User: The target is a nucleotidyltransferase family protein from Hydrogenimonas, possibly a single domain: MAYLKSIKPDLKKKGIVTIALFGSYAKGDTSVYSDIDIAIKKEREFLKRFSPYDYFSTLNALRNDLVRHFHRPVDIFDLDSASPIKNIIEKEMIDA

The starting antibody Fv is: VH: EVQLQQSGPELVKPGASVKVSCKASGYIFRFTLMYWVKQSHGKSLEWIGYIIPSYGVISYNQKFKGKATLTVDKSSSTAFMHLNSLTSEDSAVYYCARLRLAIVGPTEYWGQGTSVTVSS VL: DIVLTQSPASLAVSLGQRATISCKASQSVTSGGVSHLNWYQQKPGQPPKLLIYAGFLLESAIPARFSGSGSGTDFTLNIHPVQEEDAATYYCQQTLSDTMTFGGGTKLEIK

Predicted complex (target, then binder):
């Protein structure tokens, strides 16, 4: 959580306004081998300021940074998408 | 490293049932979809359904409701697909897969496939 | 259900040339600026292998000669330069809806 809070200002400059932890780490039932699950939201009207390329470059850089910091596999989910598990994520996530 | 190991080939008679297993190694099932795909000889892939193991959440393709039943045993990290009332139309290779619905994430993993042959 | 129509059903391409495969969806698979469209390669006797996700992003360990483009309802997989090991059947898949669907496949042969 502390690291996620520390990178939040830079993410906001790149149009990512929410970063949250969910899944095993959010529920506290982790093992040393659990994946880290991250949910994000984009700023309103994101595509007025950023291209789809900018978006995926930012998310790929974020994923790589988190993998380097936590030494664990990291998955990033976009809550602005029509994901079949969106409702589950929103119930369990912990905003940074 | 993640591997999905499926049970071996099945040769069965019409009207029988079969249970295909898919054992996962090297990971925990949380927020990963385990899903199943049917591929009849010379045909495309058909999605059967998925299960989210940590919640027991299950979704089926309407075409396979009543035909397939998906379950999971978390203690053994094994997903199961039960096919009932088999007919020759059920003869296919069945794959399990770990699907990540993440926008950016590690690779998707597939089992090696299980051949089911329904001989009349 | 979202129907995915691939074209051509098969093609033969000379080594070193470009293979172009189309996938058209019956409705948009792009939501929130993200295309929920994947491309798979499948060789006989093997499971499908993910090549491209989110319409254009290469899966790790996939060679750069594979590329994806498109948005909304129209998507393209390009293979350039085509190599012998690229002989396979290629499928598009959408994951936007709860009922995920695949295209009918495109068989690529090397001349």
């Amino acid at each position: 959580m502390a690291y996620l809070k520390s990178i939040k200002p830079d993410l906001k400059k790149k149009g990512i306004v929410t970063i949250a932890l969910f899944g095993s780490y959010a529920k506290g039932d982790t093992s040393v081998y659990s994946d880290i699950d991250i949910a994000i939201k984009k700023e309103r009207e994101f595509l007025k300021r950023f291209s789809p390329y900018d978006y995926f470059s930012t998310l790929n850089a974020l994923r790589n940074d988190l993998v380097r910091h936590f030494h664990r596999p990291v998955d990033i989910f976009d809550l602005d998408s029509a994901s079949p598990i969106k409702n589950i994520i929103e119930k369990e996530m912990i905003d940074a | 490293e993640v591997q999905l190991q499926q049970s071996g080939p099945e040769l069965v008679k019409p009207g029988a049932s079969v249970k295909v297993s898919c054992k996962a190694s090297g990971y925990i099932f949380r927020f990963t979809l385990m899903y199943w795909v049917k591929q009849s000889h010379g045909k495309s892939l058909e999605w059967i359904g998925y299960i989210i193991p940590s919640y027991g959440v299950i979704s089926y393709n309407q075409k396979f409701k009543g035909k397939a039943t998906l379950t999971v045993d978390k203690s053994s990290s094994t997903a199961f697909m039960h096919l009932n009332s088999l007919t020759s139309e059920d003869s296919a290779v069945y794959y399990c897969a770990r699907l990540r619905l993440a926008i950016v994430g590690p690779t998707e993993y597939w089992g090696q496939g299980t051949s089911v042959t329904v001989s009349s | 259900d979202i129907v995915l129509t691939q074209s051509p059903a098969s093609l033969a391409v000379s080594l070193g040339q470009r293979a172009t495969i189309s996938c058209k969806a019956s409705q948009s698979v792009t939501s929130g600026g993200v295309s929920h469209l994947n491309w798979y390669q499948q060789k006989p006797g093997q499971p499908p292998k993910l090549l491209i996700y989110a319409g254009f992003l290469l899966e790790s360990a996939i060679p750069a000669r594979f590329s994806g483009s498109g948005s909304g309802t129209d998507f393209t997989l390009n293979i350039h330069p085509v190599q012998e090991e690229d002989a396979a059947t290629y499928y598009c898949q959408q994951t936007l809806s709860d009922t995920m669907t695949f295209g009918g496949g495109t068989k690529l042969e090397i001349k």

Where do they meet?

Reply: Numbering each chain sequentially, heavy-chain I103 and V104 in CDR-H3 pair their backbone with target I76 and rest among target Y55, F56, L59 and R63. Light-chain CDR-L2 gathers around target F56, while heavy-chain CDR-H1 and CDR-H2 cover target F22, P84, I85, I88 and E92. All structures and outcomes here come from computation, with no laboratory measurement behind them.

User: Each step is compared with the baseline, the best design so far. What is the expected affinity change for heavy-chain G to N at position 105?

Reply: None to speak of, so the baseline stays. Glycine grazes target R63, V74 and D75, and asparagine only grazes target N60 and R63. Neither appears to add much grip in this setting.

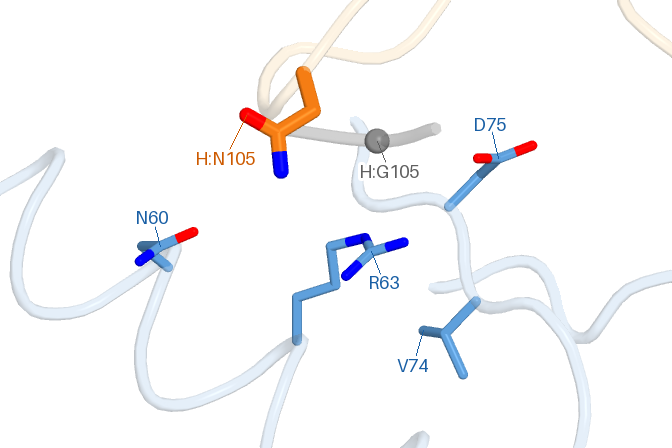
Heavy-chain G to N at position 105 is shown with the old residue gray, the new one orange, and target N60, R63, V74 and D75 blue. Throughout, dashed lines are the polar contacts of just the one model drawn; only those that persist from model to model count as bonds in the text.

User: Would you expect heavy-chain V to L at position 104 to loosen the antibody's hold?

Reply: No, the predicted hold tightens, and leucine joins the baseline. It keeps valine's contacts with target L59 and R63 and the backbone bond to target I76, while also pressing against target N60 and I76. The longer hydrophobic side chain probably fills this space more completely.

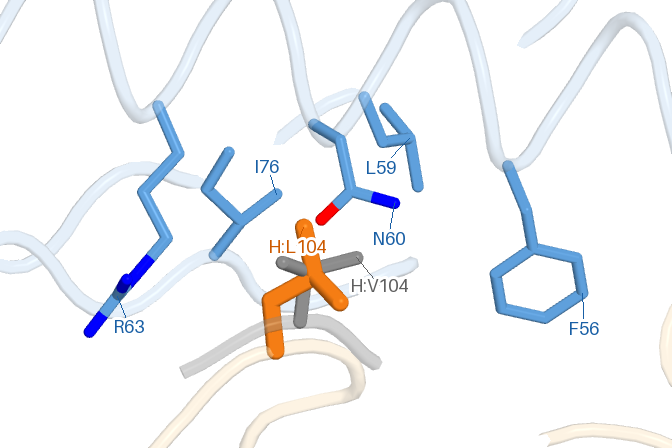
Heavy-chain V to L at position 104 appears with target F56, L59, N60, R63 and I76.

User: What does light-chain S to L at position 31 do to affinity?

Reply: It raises predicted affinity and is kept. Serine's backbone hydrogen bond to target S81 gives way to leucine lying against target A82, and light-chain H36 gains contact and a hydrogen bond with that alanine. A nonpolar partner plausibly suits its methyl group.

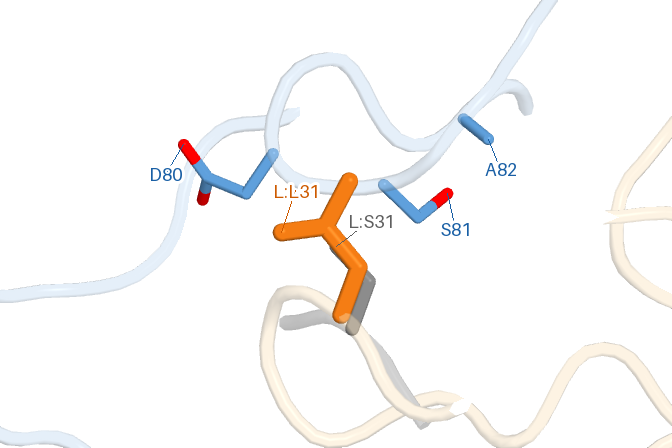
Light-chain S to L at position 31 appears with target D80, S81 and A82.

User: Does heavy-chain Y to L at position 55, with light-chain V to F at position 34, sacrifice binding strength?

Reply: Yes, predicted strength falls sharply, and both are dropped. In the baseline, the tyrosine leans on target I88 and the valine on target S81. The variant cannot be placed reliably on the target, so contacts cannot show which replacement is responsible.

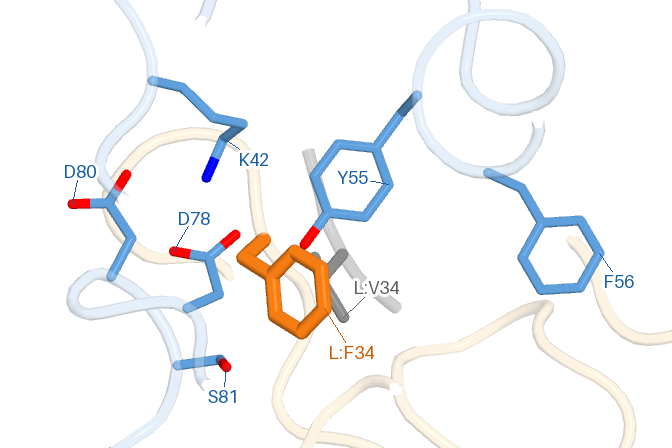
Light-chain V to F at position 34 appears with target K42, Y55, F56 and S81.

User: What affinity change is expected for heavy-chain R to Y at position 100?

Reply: A decrease, so arginine stays. It has no consistent target contact in this baseline, whereas tyrosine touches and hydrogen-bonds to target D75. Losing positive charge near that aspartate may outweigh the new bond. Heavy-chain Y50 also leaves target P84.

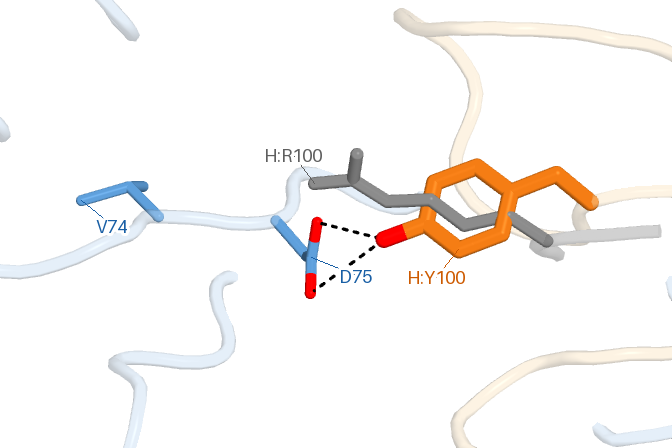
Heavy-chain R to Y at position 100 appears with target V74 and D75.

User: Would light-chain G to W at position 33 loosen the hold?

Reply: Yes, the modelled hold loosens, and glycine stays. Glycine just brushes target L47, while tryptophan spreads over target K42, F46, L47, P52 and Y55. However, light-chain G32 loses its backbone bond to target K42, and light-chain F56 leaves target Y53. The bulk may unsettle CDR-L1 despite covering more surface.

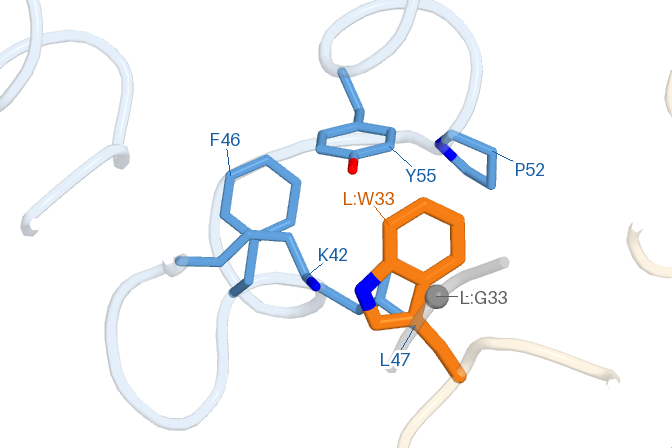
Light-chain G to W at position 33 appears with target K42, F46, L47, P52 and Y55.

User: What happens to affinity with heavy-chain V to L at position 57, heavy-chain G to N at position 105 and light-chain S to G at position 97?

Reply: It is predicted to rise, and all three carry forward. Leucine settles against target I88, which valine scarcely reaches. The asparagine and the new glycine lightly meet target R63 and A82, respectively, where their predecessors have no regular partner. Better hydrophobic reach is plausible, but only the asparagine has been tried alone, with no clear effect then.

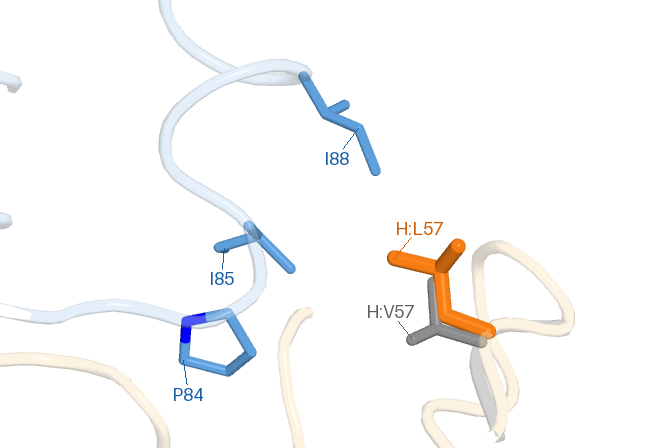
Heavy-chain V to L at position 57 appears with target P84, I85 and I88.

User: Does heavy-chain F to S at position 29 sacrifice strength?

Reply: No, predicted strength is preserved, though without a gain the baseline stays. Neither residue consistently meets the target. Heavy-chain R30 switches its salt bridge from target D37 to E92, and CDR-H2 loses some hydrophobic contact, with little net effect.

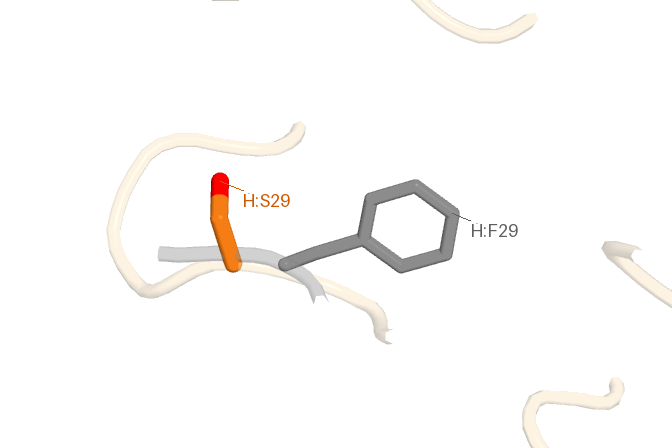
Heavy-chain F to S at position 29 appears with no target residue near enough to draw.

User: What change do you expect from heavy-chain Y to H at position 27, light-chain G to I at position 33 and light-chain F to Y at position 56?

Reply: A large decrease in predicted affinity, so none is kept. Histidine loses the old tyrosine's hydrogen bond to target D35. Isoleucine presses on target K42, F46, L47 and Y55, where glycine makes little contact. The new tyrosine keeps target F56 but loses target P52 and Y53. Bulk at light-chain 33 again accompanies a loss, though any of the three could contribute.

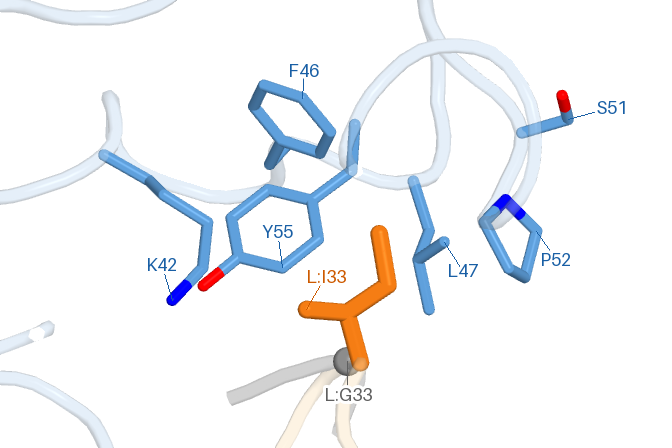
Light-chain G to I at position 33 appears with target K42, F46, L47 and Y55.

User: Would you expect heavy-chain F to Y at position 31 to loosen the hold?

Reply: No, the computed hold is about the same, and the baseline stands. Both rings sit against target F22, D37, F77 and I85, so the added hydroxyl seems merely tolerated.

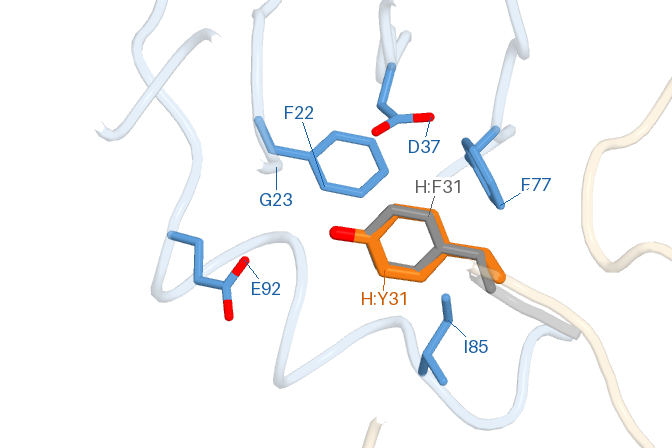
Heavy-chain F to Y at position 31 appears with target F22, D37, F77 and I85.

User: What do heavy-chain Y to W at position 55, heavy-chain A to D at position 102 and light-chain G to S at position 32 do to affinity?

Reply: They lower predicted affinity greatly and are discarded. In the baseline, the tyrosine covers target I85 and I88, the alanine fits against target D75 and F77, and the glycine backbone bonds to target K42. No dependable arrangement emerges for the variant. An aspartate beside target D75 could be repelled, but this step cannot isolate that.

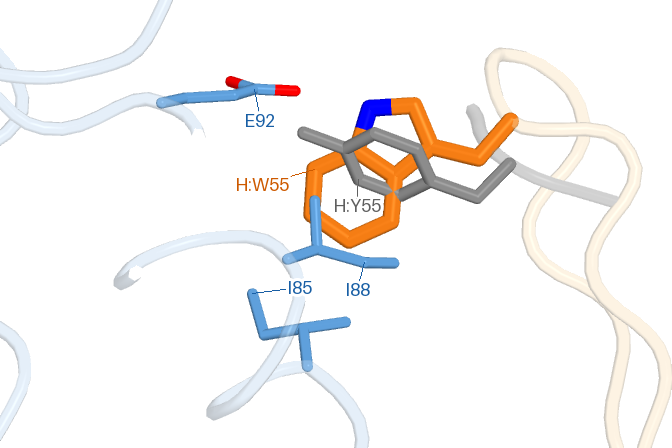
Heavy-chain Y to W at position 55 is overlaid on the earlier design's pose, with target I85, I88 and E92.

User: Is strength sacrificed by heavy-chain F to S at position 29, heavy-chain F to Y at position 31 and light-chain L to P at position 57?

Reply: No, predicted strength improves, and all three enter the baseline. Heavy-chain 29 still lacks a partner, the tyrosine keeps its ring contacts and adds a hydrogen bond to target D37, and proline meets target F56 as leucine does. Both heavy-chain replacements are neutral alone, suggesting the proline or the combination matters. The contacts do not settle which.

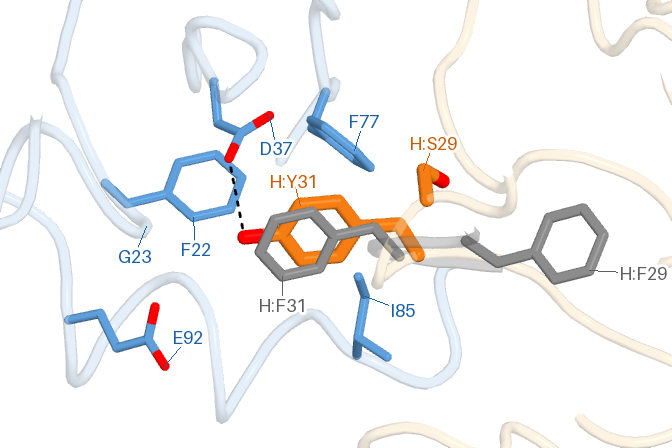
Heavy-chain F to Y at position 31 and F to S at position 29 appear with target F22, D37, F77 and I85.

User: What is the expected affinity change for heavy-chain I to W at position 103?

Reply: A large decrease, so isoleucine stays. It nestles among target Y55, F56, L59, I76 and D78. Tryptophan keeps the backbone bond to target I76 but lies against target F77, D78 and S81, hydrogen-bonding to the serine. The ring is probably too large for the hydrophobic recess and leaves it unfilled.

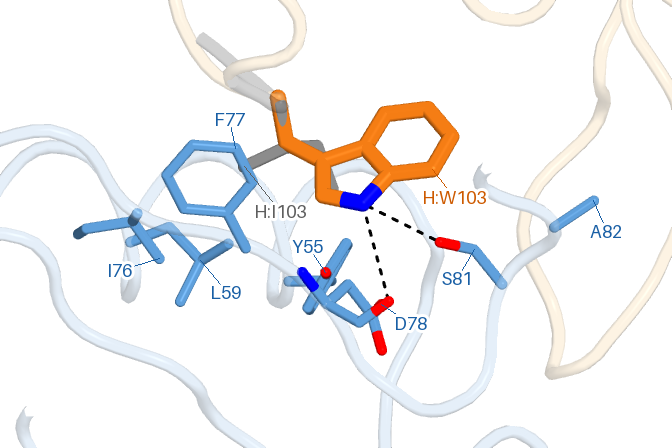
Heavy-chain I to W at position 103 appears with target Y55, L59, I76, F77, D78 and S81.

User: Would heavy-chain I to T at position 28, with light-chain L to Y at position 96, loosen the hold?

Reply: No, it is predicted to tighten, and both are kept. Neither residue at heavy-chain 28 has a lasting contact here, while tyrosine rests on target A82, which leucine only skims. Heavy-chain Y55 also gains a hydrogen bond to target E92. Fuller coverage of the alanine may help, but neither replacement is tested alone.

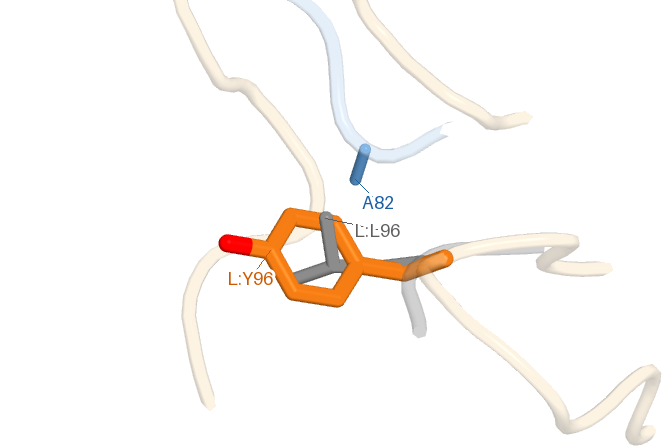
Light-chain L to Y at position 96 appears with target A82.

User: Do heavy-chain L to Q at position 104, light-chain L to Y at position 31 and light-chain F to L at position 56 sacrifice strength?

Reply: Yes, much predicted strength is lost, and the baseline stays. Glutamine bonds to the backbone of target V74 and I76 but abandons target F56, L59 and N60. Tyrosine trades target A82 for target D80 and a bond to target K86, and the new leucine misses target Y53. The polar bonds apparently cannot repay the lost nonpolar contact, though each replacement's share is unknown.

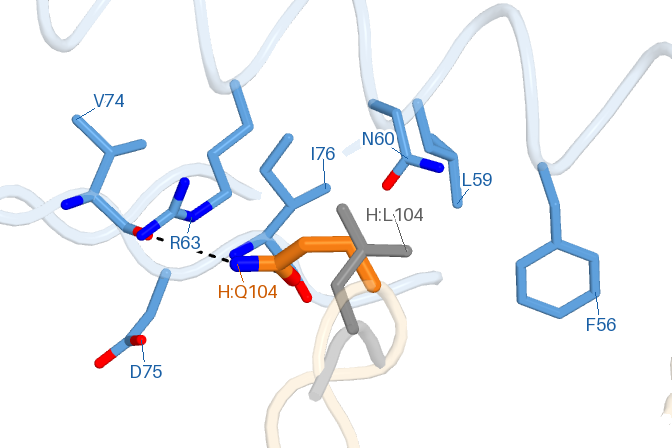
Heavy-chain L to Q at position 104 appears with target F56, L59, N60, R63, V74 and I76.

User: Which design is best overall?

Reply: The baseline that gains heavy-chain T28 and light-chain Y96, which is predicted to bind far better than the start: VH: EVQLQQSGPELVKPGASVKVSCKASGYTSRYTLMYWVKQSHGKSLEWIGYIIPSYGLISYNQKFKGKATLTVDKSSSTAFMHLNSLTSEDSAVYYCARLRLAILNPTEYWGQGTSVTVSS VL: DIVLTQSPASLAVSLGQRATISCKASQSVTLGGVSHLNWYQQKPGQPPKLLIYAGFPLESAIPARFSGSGSGTDFTLNIHPVQEEDAATYYCQQTYGDTMTFGGGTKLEIK

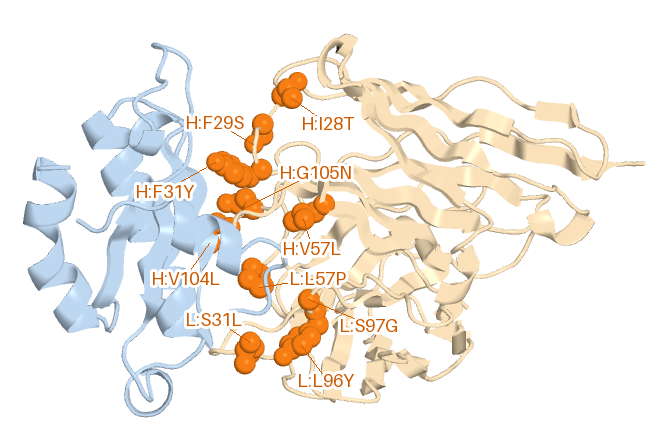
The whole final complex shows the target in pale blue, the antibody in pale orange, and side chains that differ from the start as orange spheres.

User: What does this target want from a binder?

Reply: The predictions favor medium-sized aliphatic side chains at heavy-chain 103 and 104, filling the surface around target F56 and L59 while the loop backbone pairs with target I76. Beside target D75, they favor keeping heavy-chain A102 small and R100 positive, and that arginine forms a salt bridge there in the final design. Aromatic heavy-chain Y31 covers target F22 and F77, while heavy-chain Y55 and L57 cover target I88.

Light-chain L31, H36, Y96 and G97 surround target A82 with close contacts and backbone hydrogen bonds. Light-chain F56 supplies a ring against target P52, Y53 and F56, with light-chain P57 alongside. Several of these residues are supported only as parts of combinations.

The predictions disfavor tryptophan at heavy-chain 103, tyrosine at heavy-chain 100 and bulk at light-chain 33. Less certainly, since these come in groups, they disfavor an acid at heavy-chain 102, a polar residue at heavy-chain 104, and replacing heavy-chain Y55 or light-chain F56. Overall, they favor modestly extending the existing hydrophobic fit over adding contacts that displace it.